User: What surface does this antibody Fv cover on its target, the RNA polymerase subunit H/Rpb5 C-terminal domain-containing protein from unclassified Candidatus Micrarchaeota?

Target: MSEKNSEPTVHILVPKMEVASATDVEALCSKHGISIENLPRIRVTDHALIPIGPKVGDIIKVFRQSPTTGDESLYYRLVVE

Starting design: VH: QVQLVQSGAEVKKPGSSVKVSCKASGGSISDGYISWVRQAPGQGLEWMGWIIPASGTTNYAQKFQGRVIITADESSNTAYMELNSLKSEDTAVYYCAKREIRFNPRIAFIRISERIIWGQGTMVTVSS VL: DIVLTQTPLSLPVSLGDQASISCRSSQSLLSPFGSYRLHWYLQKPGQSPKLLIYKASNRASGVPDRFSGSGSGTDFTLKISRVEAEDLGVYFCSQIDSDFRWTFGAGTKLELK

Computed backbone of the complex, before any changes:
């Protein structure tokens, strides 16, 4: 729970993030044709990454779901300086 | 909006094979994956396997591994399920079911729909 | 593969009764997205299954509010507050895992006494 949300939004959740495994990266590239160089970036200093502690070059999986449809969304970010 | 129309009922002899088709309209079969599920008379549902038509990748339930072949033809917008070495126990209604996956490579984004679209079912009867 | 165990397998009711159906899974259905991948379907004779409840507790579009789902972890329940004639049929719980492998409970036949 974020302190910014103390008054109105009990339901704002920080999405789950984790470092992608080698298997995850292989699946991303082979199943979906994504090149690692084209991944959107996230800085290693980003506050969301503090609990994870990743290194530059790691790929982060971000898990979200739609509050209205339940659709699951999976995003990938490349950790950079 | 997306509809799945399956091929008609079939009567087969033991030891033969059946190939059931599942044609999509109102959307592409390549926008997700197609599962095949069967139901014997008066019994529950059994998942047989799926295909991701865009890549041709398949995954089969262990019970059907070696007997089922799931394929897709993007040009005809049709998925197929072939079951070999038929036995009387294979008498069932066979359903295809589609689940949408939306993919945006520019932002490395994958969305998996919770909605499943079912075909009308295909009765396959295996009798001597 | 994940096993789903439904009880009861047959549930005779009178119209207007409350009905309750249980589904237990062999392992937790909590997804990486923070929800439970447990879904409920109703199948009427001669028809394909129709989604009632997704992710344990969310009613699908057009589903009356007399249907409710609850539960967490491995134990899930579908309740019908007042059974109507259109509710008769076979109820299945189902789950699809992260590899899209799909398993079903054996079904519960809701039928008139």
């Amino acid at each position: 729970m974020s302190e910014k949300n103390s008054e109105p939004t009990v339901h704002i959740l920080v999405p789950k993030m984790e470092v992608a495994s080698a298997t995850d990266v292989e699946a991303l590239c082979s199943k979906h044709g994504i090149s690692i160089e084209n991944l959107p970036r996230i800085r290693v200093t980003d506050h969301a990454l503090i609990p994870i502690g990743p290194k530059v070059g790691d790929i982060i999986k971000v898990f979200r779901q739609s509050p209205t449809t339940g659709d699951e969304s999976l995003y990938y970010r490349l950790v950079v300086e | 909006q997306v509809q799945l129309v399956q091929s008609g009922a079939e009567v087969k002899k033991p030891g033969s094979s059946v190939k059931v088709s599942c044609k999509a309209s109102g959307g592409s079969i390549s926008d997700g994956y197609i599962s095949w599920v069967r139901q014997a008379p008066g019994q529950g549902l059994e998942w047989m396997g799926w295909i991701i038509p865009a890549s041709g990748t398949t995954n089969y339930a262990q019970k059907f591994q070696g007997r089922v072949i799931i394929t897709a033809d993007e040009s005809s917008n049709t998925a197929y399920m072939e079951l070999n070495s038929l036995k009387s126990e294979d008498t069932a209604v066979y359903y295809c079911a589609k689940r949408e996956i939306r993919f945006n490579p520019r932002i490395a984004f994958i969305r998996i729909s919770e909605r499943i679209i079912w075909g009308q079912g295909t009765m396959v009867t295996v009798s001597s | 593969d994940i096993v789903l165990t439904q009880t009861p397998l047959s549930l005779p009711v009178s119209l207007g009764d409350q009905a309750s159906i249980s589904c237990r899974s062999s392992q937790s259905l909590l997804s990486p997205f923070g929800s439970y991948r447990l879904h409920w379907y109703l199948q009427k004779p001669g028809q394909s299954p129709k989604l009632l409840i997704y992710k344990a507790s969310n009613r699908a579009s057009g589903v009356p509010d007399r249907f409710s789902g609850s539960g967490s972890g491995t134990d899930f329940t579908l309740k019908i507050s007042r059974v109507e004639a259109e509710d008769l049929g076979v109820y299945f719980c189902s789950q699809i895992d992260s590899d899209f492998r799909w398993t079903f409970g054996a079904g519960t036949k809701l039928e008139l006494k």

Advisor: It covers the strand around Glu72 to Tyr76, the neighbouring Phe63 to Gln65, and a helix ending at His32. Numbering is sequential along each chain; H: and L: mark the binder's heavy and light chains, and target residues have no prefix. All structures and outcomes here come from computation, not experiment.

User: Does mutating H:Ile110 to Val gain or lose affinity against the parent, the best design so far?

Advisor: Neither; predicted affinity is about unchanged, so the parent stays. This CDR-H3 isoleucine rests against His32 and forms a backbone hydrogen bond with Leu74. Valine's placement is too uncertain to explain the tie.

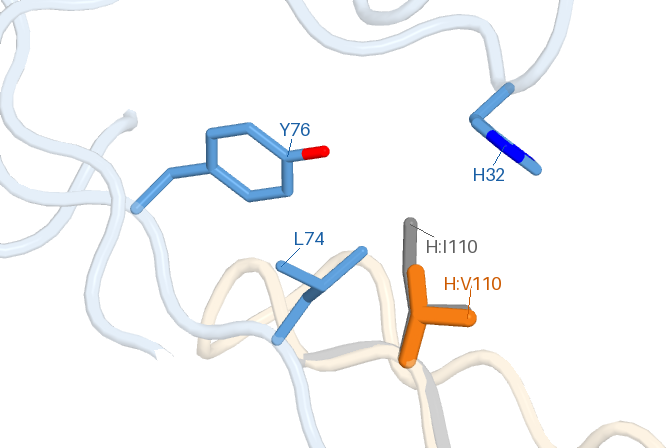
H:Ile110 to Val, with the old side chain gray, the new one orange, and target His32, Leu74 and Tyr76 blue. Throughout, dashed lines are the polar contacts of just the one model drawn; some don't hold up in repeat predictions, and the text doesn't count them.

User: Is H:Phe103 to Tyr better, worse or a tie?

Advisor: A predicted tie. Either ring lies against His32 and Ile34. The hydroxyl allows a hydrogen bond to the His32 backbone, but L:Phe33 loses one to Gln65. The parent stays.

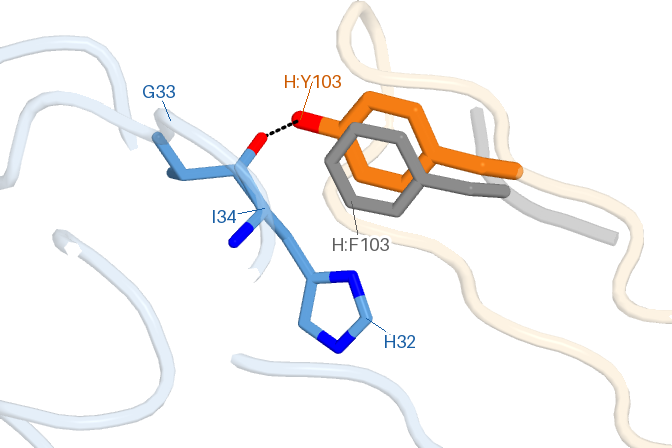
H:Phe103 to Tyr, beside His32, Gly33 and Ile34.

User: Does H:Phe109 to Arg bind worse than the parent?

Advisor: No, it is predicted to bind far better and becomes the parent. Arginine keeps phenylalanine's contacts with Ser73 and Tyr75. Around it, H:Ile107 gains a backbone hydrogen bond to Arg77, H:Ala108 reaches Pro40 and H:Ile110 meets Tyr76, although H:Arg111 and L:Phe33 lose contacts. The long, flexible side chain may let CDR-H3 settle better along the strand.

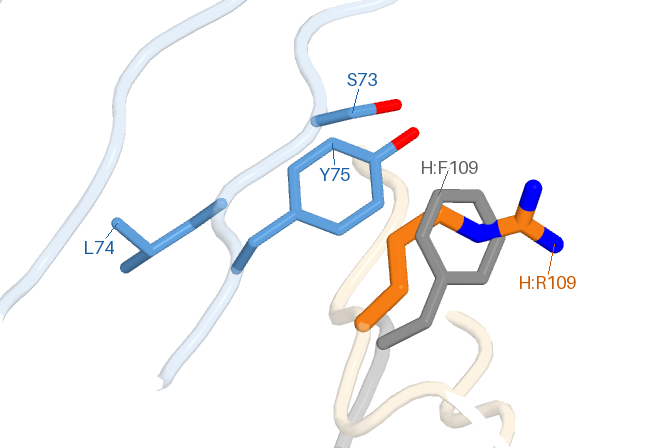
H:Phe109 to Arg, with Ser73, Leu74 and Tyr75.

User: Is binding lower or higher after H:Glu114 to Asn?

Advisor: Higher, by prediction, and the mutation is kept. Glutamate sits near the similarly charged Glu72, so neutral asparagine probably relieves repulsion. It retains the backbone hydrogen bond to Asp71, adds a bond to the Thr69 backbone and touches Gly70. H:Arg111 trades its Asp71 salt bridge for packing.

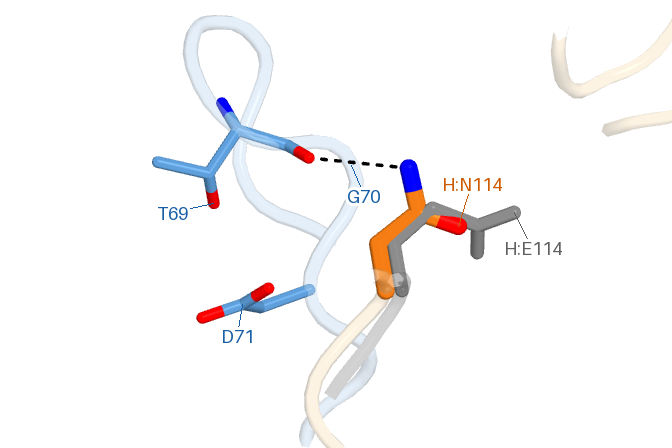
H:Glu114 to Asn, near Thr69, Gly70 and Asp71.

User: Imagine changing only H:Ile107 to Phe. How would affinity compare?

Advisor: It is expected to be comparable, so the parent stands. The backbone hydrogen bond to Arg77 persists, and the ring adds contact with Tyr75 without evident benefit.

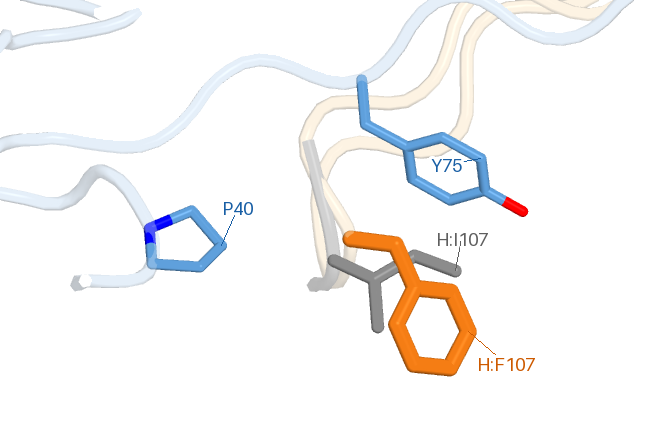
H:Ile107 to Phe, with Pro40 and Tyr75.

User: Would H:Ile107 to Trp beat the parent?

Advisor: Probably not; they are modelled as even. Tryptophan also reaches Tyr75 and keeps the Arg77 bond, suggesting that this position works mainly through its backbone. Isoleucine stays.

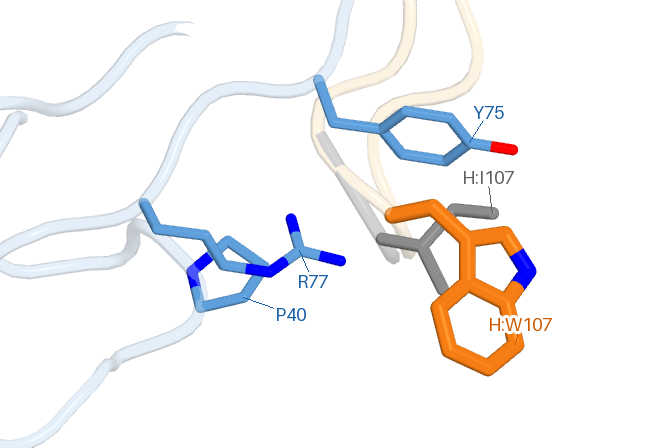
H:Ile107 to Trp, among Pro40, Tyr75 and Arg77.

User: On the current parent, does H:Ile110 to Val gain or lose affinity?

Advisor: Neither, in the prediction, and it is not kept. The shorter valine gives up contact with Tyr76 but holds the backbone pairing with Leu74, apparently at little cost.

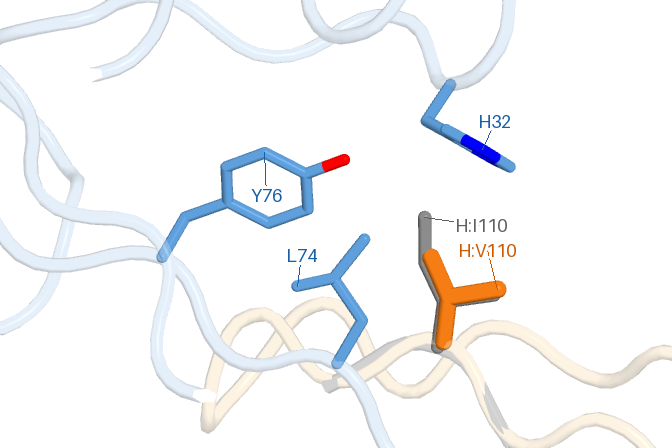
H:Ile110 to Val, alongside His32, Leu74 and Tyr76.

User: How would you tag L:Phe33 to Met: better, worse or tie?

Advisor: Far worse in predicted binding, so phenylalanine stays. This CDR-L1 ring spans Phe63, Arg64, Gln65, Glu72 and Ser73. Methionine keeps most of these and reaches Leu74, but loses Ser73 and a backbone hydrogen bond to Gln65. A flexible chain probably covers this patch less well than a flat ring.

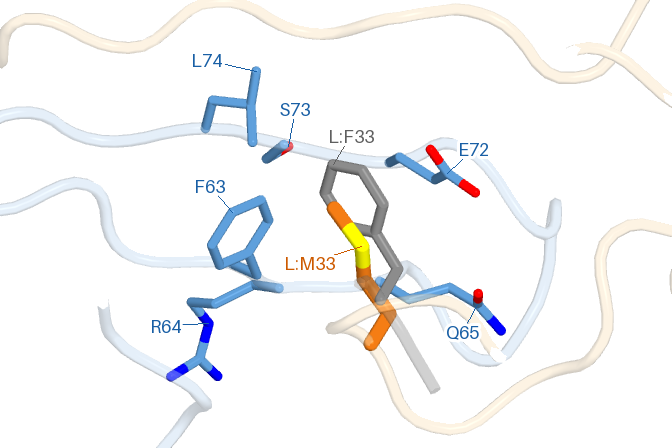
L:Phe33 to Met, against Phe63, Arg64, Gln65, Glu72, Ser73 and Leu74.

User: Is H:Ser55 to Thr worse than the parent?

Advisor: No, it is computed to be equivalent, and the parent is unchanged. At this CDR-H2 position, neither residue makes lasting contact with the target.

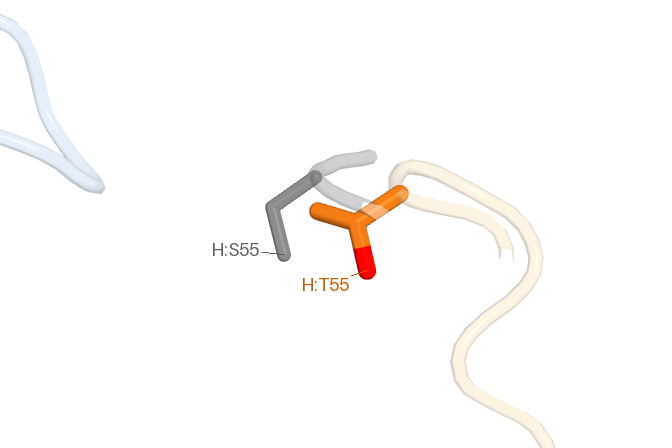
H:Ser55 to Thr, with no target residue close enough to draw.

User: Is binding lower or higher with H:Ser55 to Thr, H:Phe103 to Val, H:Ile107 to Phe and H:Ile112 to Tyr together?

Advisor: Higher, as predicted, and all four carry forward. CDR-H2 now meets the helix: H:Thr55 hydrogen-bonds to the Ser30 and Lys31 backbones, H:Thr57 bonds to the Ser30 backbone, and H:Trp50 and H:Ile52 pack against Lys31. H:Val103 gives up Leu28 but keeps His32 and Ile34. H:Phe107 retains the Arg77 bond, H:Tyr112 adds packing to its backbone pairing with Glu72, and H:Asn114 loses Gly70 and Asp71.

The wider grip on the helix plausibly explains the gain, but no single mutation can be credited. Those at 55 and 107 each tie alone, and the other two are not isolated.

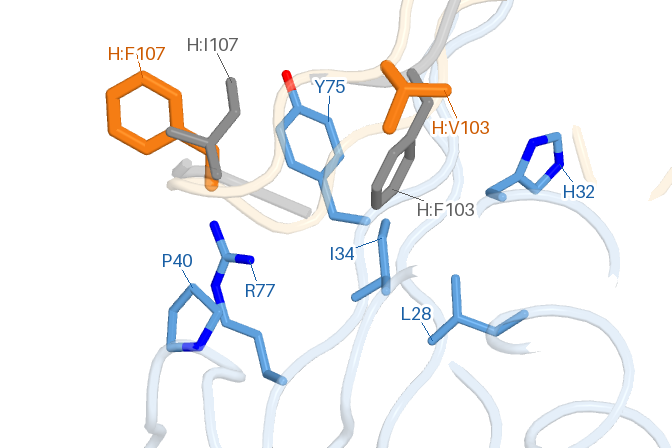
H:Phe103 to Val and H:Ile107 to Phe, with Leu28, His32, Ile34, Pro40, Tyr75 and Arg77.

User: Suppose only L:Phe33 to Ile is changed. How would affinity compare?

Advisor: It is expected to be lower, so the parent holds. Isoleucine touches Phe63, Arg64 and Gln65 but misses Glu72 and Ser73, and L:Ser35 loses its hydrogen bond to Glu72. Like methionine, it seems unable to match the ring's coverage.

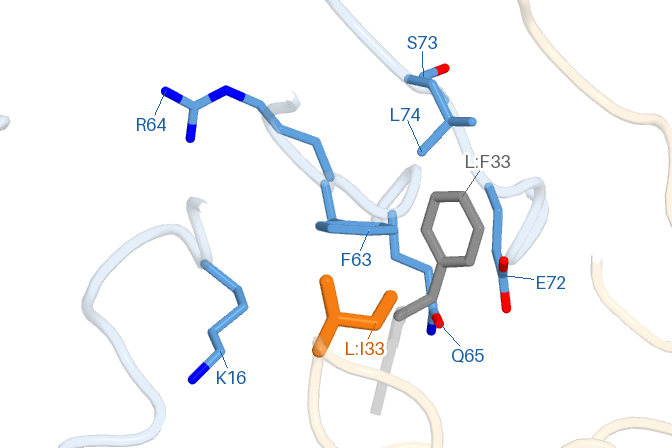
L:Phe33 to Ile, with Phe63, Arg64, Gln65, Glu72 and Ser73.

User: If built, would H:Ile110 to Arg beat the parent?

Advisor: Probably not; its predicted binding falls far short, and it is dropped. The Leu74 backbone bond survives, but contact with His32 goes, as do several CDR-H2 contacts with Ser30 and Lys31. A long, charged side chain likely fits poorly in this largely hydrophobic spot between helix and strand.

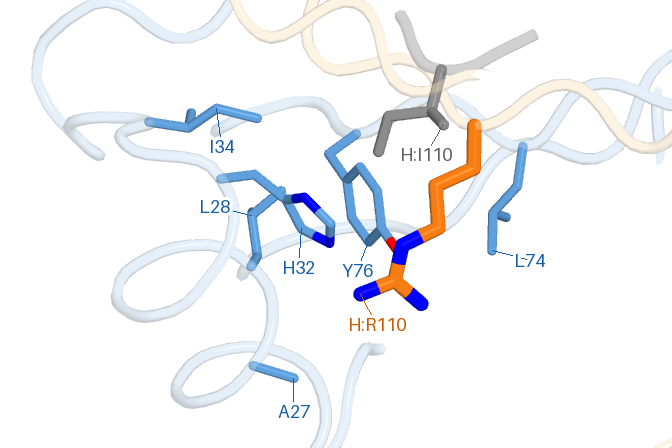
H:Ile110 to Arg, surrounded by Leu28, His32, Ile34, Leu74 and Tyr76.

User: Does combining H:Ile101 to Ala, H:Ala108 to Ser, H:Asn114 to His and L:Asp99 to Asn gain or lose affinity?

Advisor: It loses a great deal of predicted affinity, and none is kept. H:Ala101 no longer reaches His32, H:Ser108 loses packing against Tyr76, and L:Asn99 reduces a salt bridge with Lys31 to a hydrogen bond. H:His114 adds hydrogen bonds to Asp71. The lost packing and charge pairing may outweigh these, though the individual effects cannot be separated.

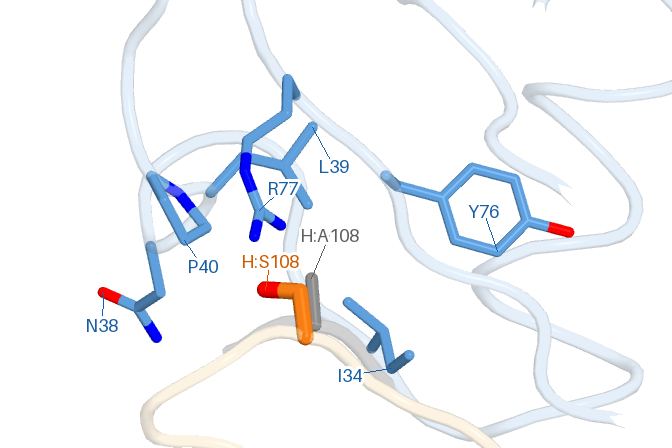
H:Ala108 to Ser, near Ile34, Pro40, Tyr76 and Arg77.

User: Better, worse or tie for H:Arg106 to Tyr?

Advisor: A computed tie, leaving the parent in place. Both side chains only graze Pro40, so their chemistry probably matters little.

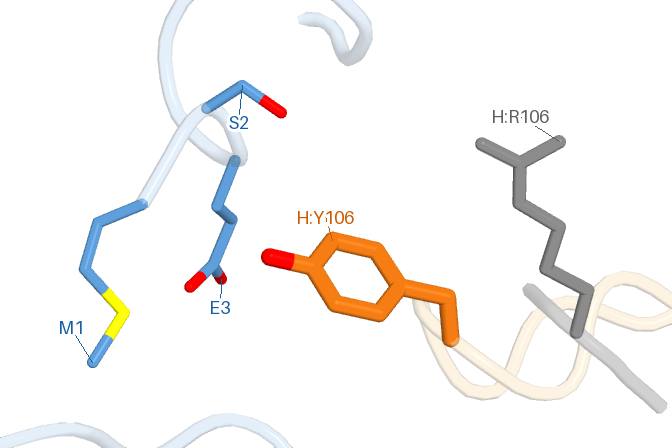
H:Arg106 to Tyr, with Met1, Ser2 and Glu3.

User: Is a variant with H:Val103 to Leu, H:Arg106 to Tyr, H:Ser113 to Lys and L:Ser31 to Ile worse than the parent?

Advisor: Yes, its predicted binding is far worse, so it is discarded. H:Leu103 keeps Ile34 but loses His32, while H:Lys113 gains packing against Asp71. L:Ile31, like serine, only brushes the target, yet nearby L:Phe33 loses Glu72 and Ser73, and L:Ser35 loses its Glu72 bond. A disturbed CDR-L1 may be responsible. Only the mutation at 106 is isolated, and it ties.

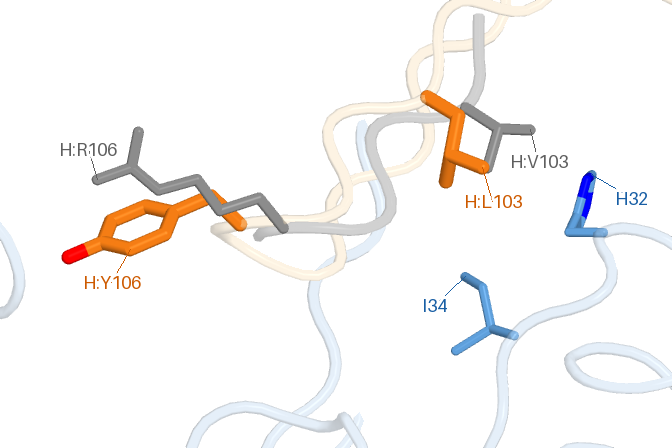
H:Val103 to Leu and H:Arg106 to Tyr, with His32 and Ile34.

User: Which design comes out best?

Advisor: The one carrying H:Ser55 to Thr, H:Phe103 to Val, H:Ile107 to Phe, H:Phe109 to Arg, H:Ile112 to Tyr and H:Glu114 to Asn. It is predicted to bind far better than the start, with a confidently modelled interface.

Final design: VH: QVQLVQSGAEVKKPGSSVKVSCKASGGSISDGYISWVRQAPGQGLEWMGWIIPATGTTNYAQKFQGRVIITADESSNTAYMELNSLKSEDTAVYYCAKREIRVNPRFARIRYSNRIIWGQGTMVTVSS VL: DIVLTQTPLSLPVSLGDQASISCRSSQSLLSPFGSYRLHWYLQKPGQSPKLLIYKASNRASGVPDRFSGSGSGTDFTLKISRVEAEDLGVYFCSQIDSDFRWTFGAGTKLELK

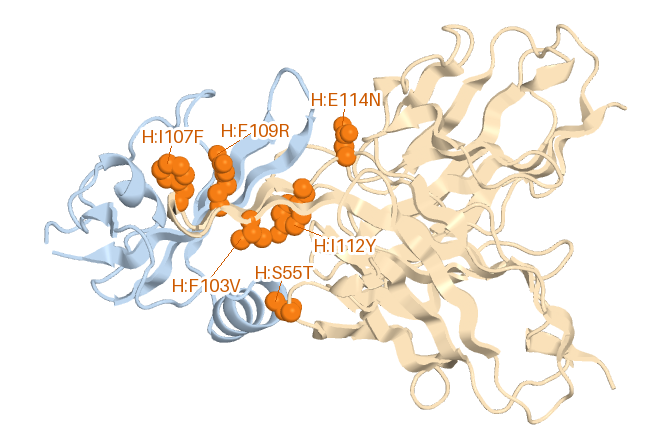
The whole final complex, with the target pale blue, the binder pale orange and side chains that differ from the start as orange spheres.

User: What does this target want from a binder?

Advisor: The predictions favor a CDR-H3 that pairs its backbone with Glu72, Leu74 and Tyr76 through H:112, H:110 and H:108. They favor arginine over phenylalanine at H:109, a compact hydrophobic residue at H:110, neutral asparagine at H:114 and an aromatic ring at L:33.

At the helix, the best model has hydrophobic H:101 and H:103 against His32, CDR-H2 threonines bonding to the backbone, and L:Asp99 pairing with Lys31, though their separate contributions remain uncertain. H:106 and H:107 tolerate the aromatic replacements tried. The predictions argue against negative charge at H:114, arginine at H:110, and replacing the L:33 ring with methionine or isoleucine.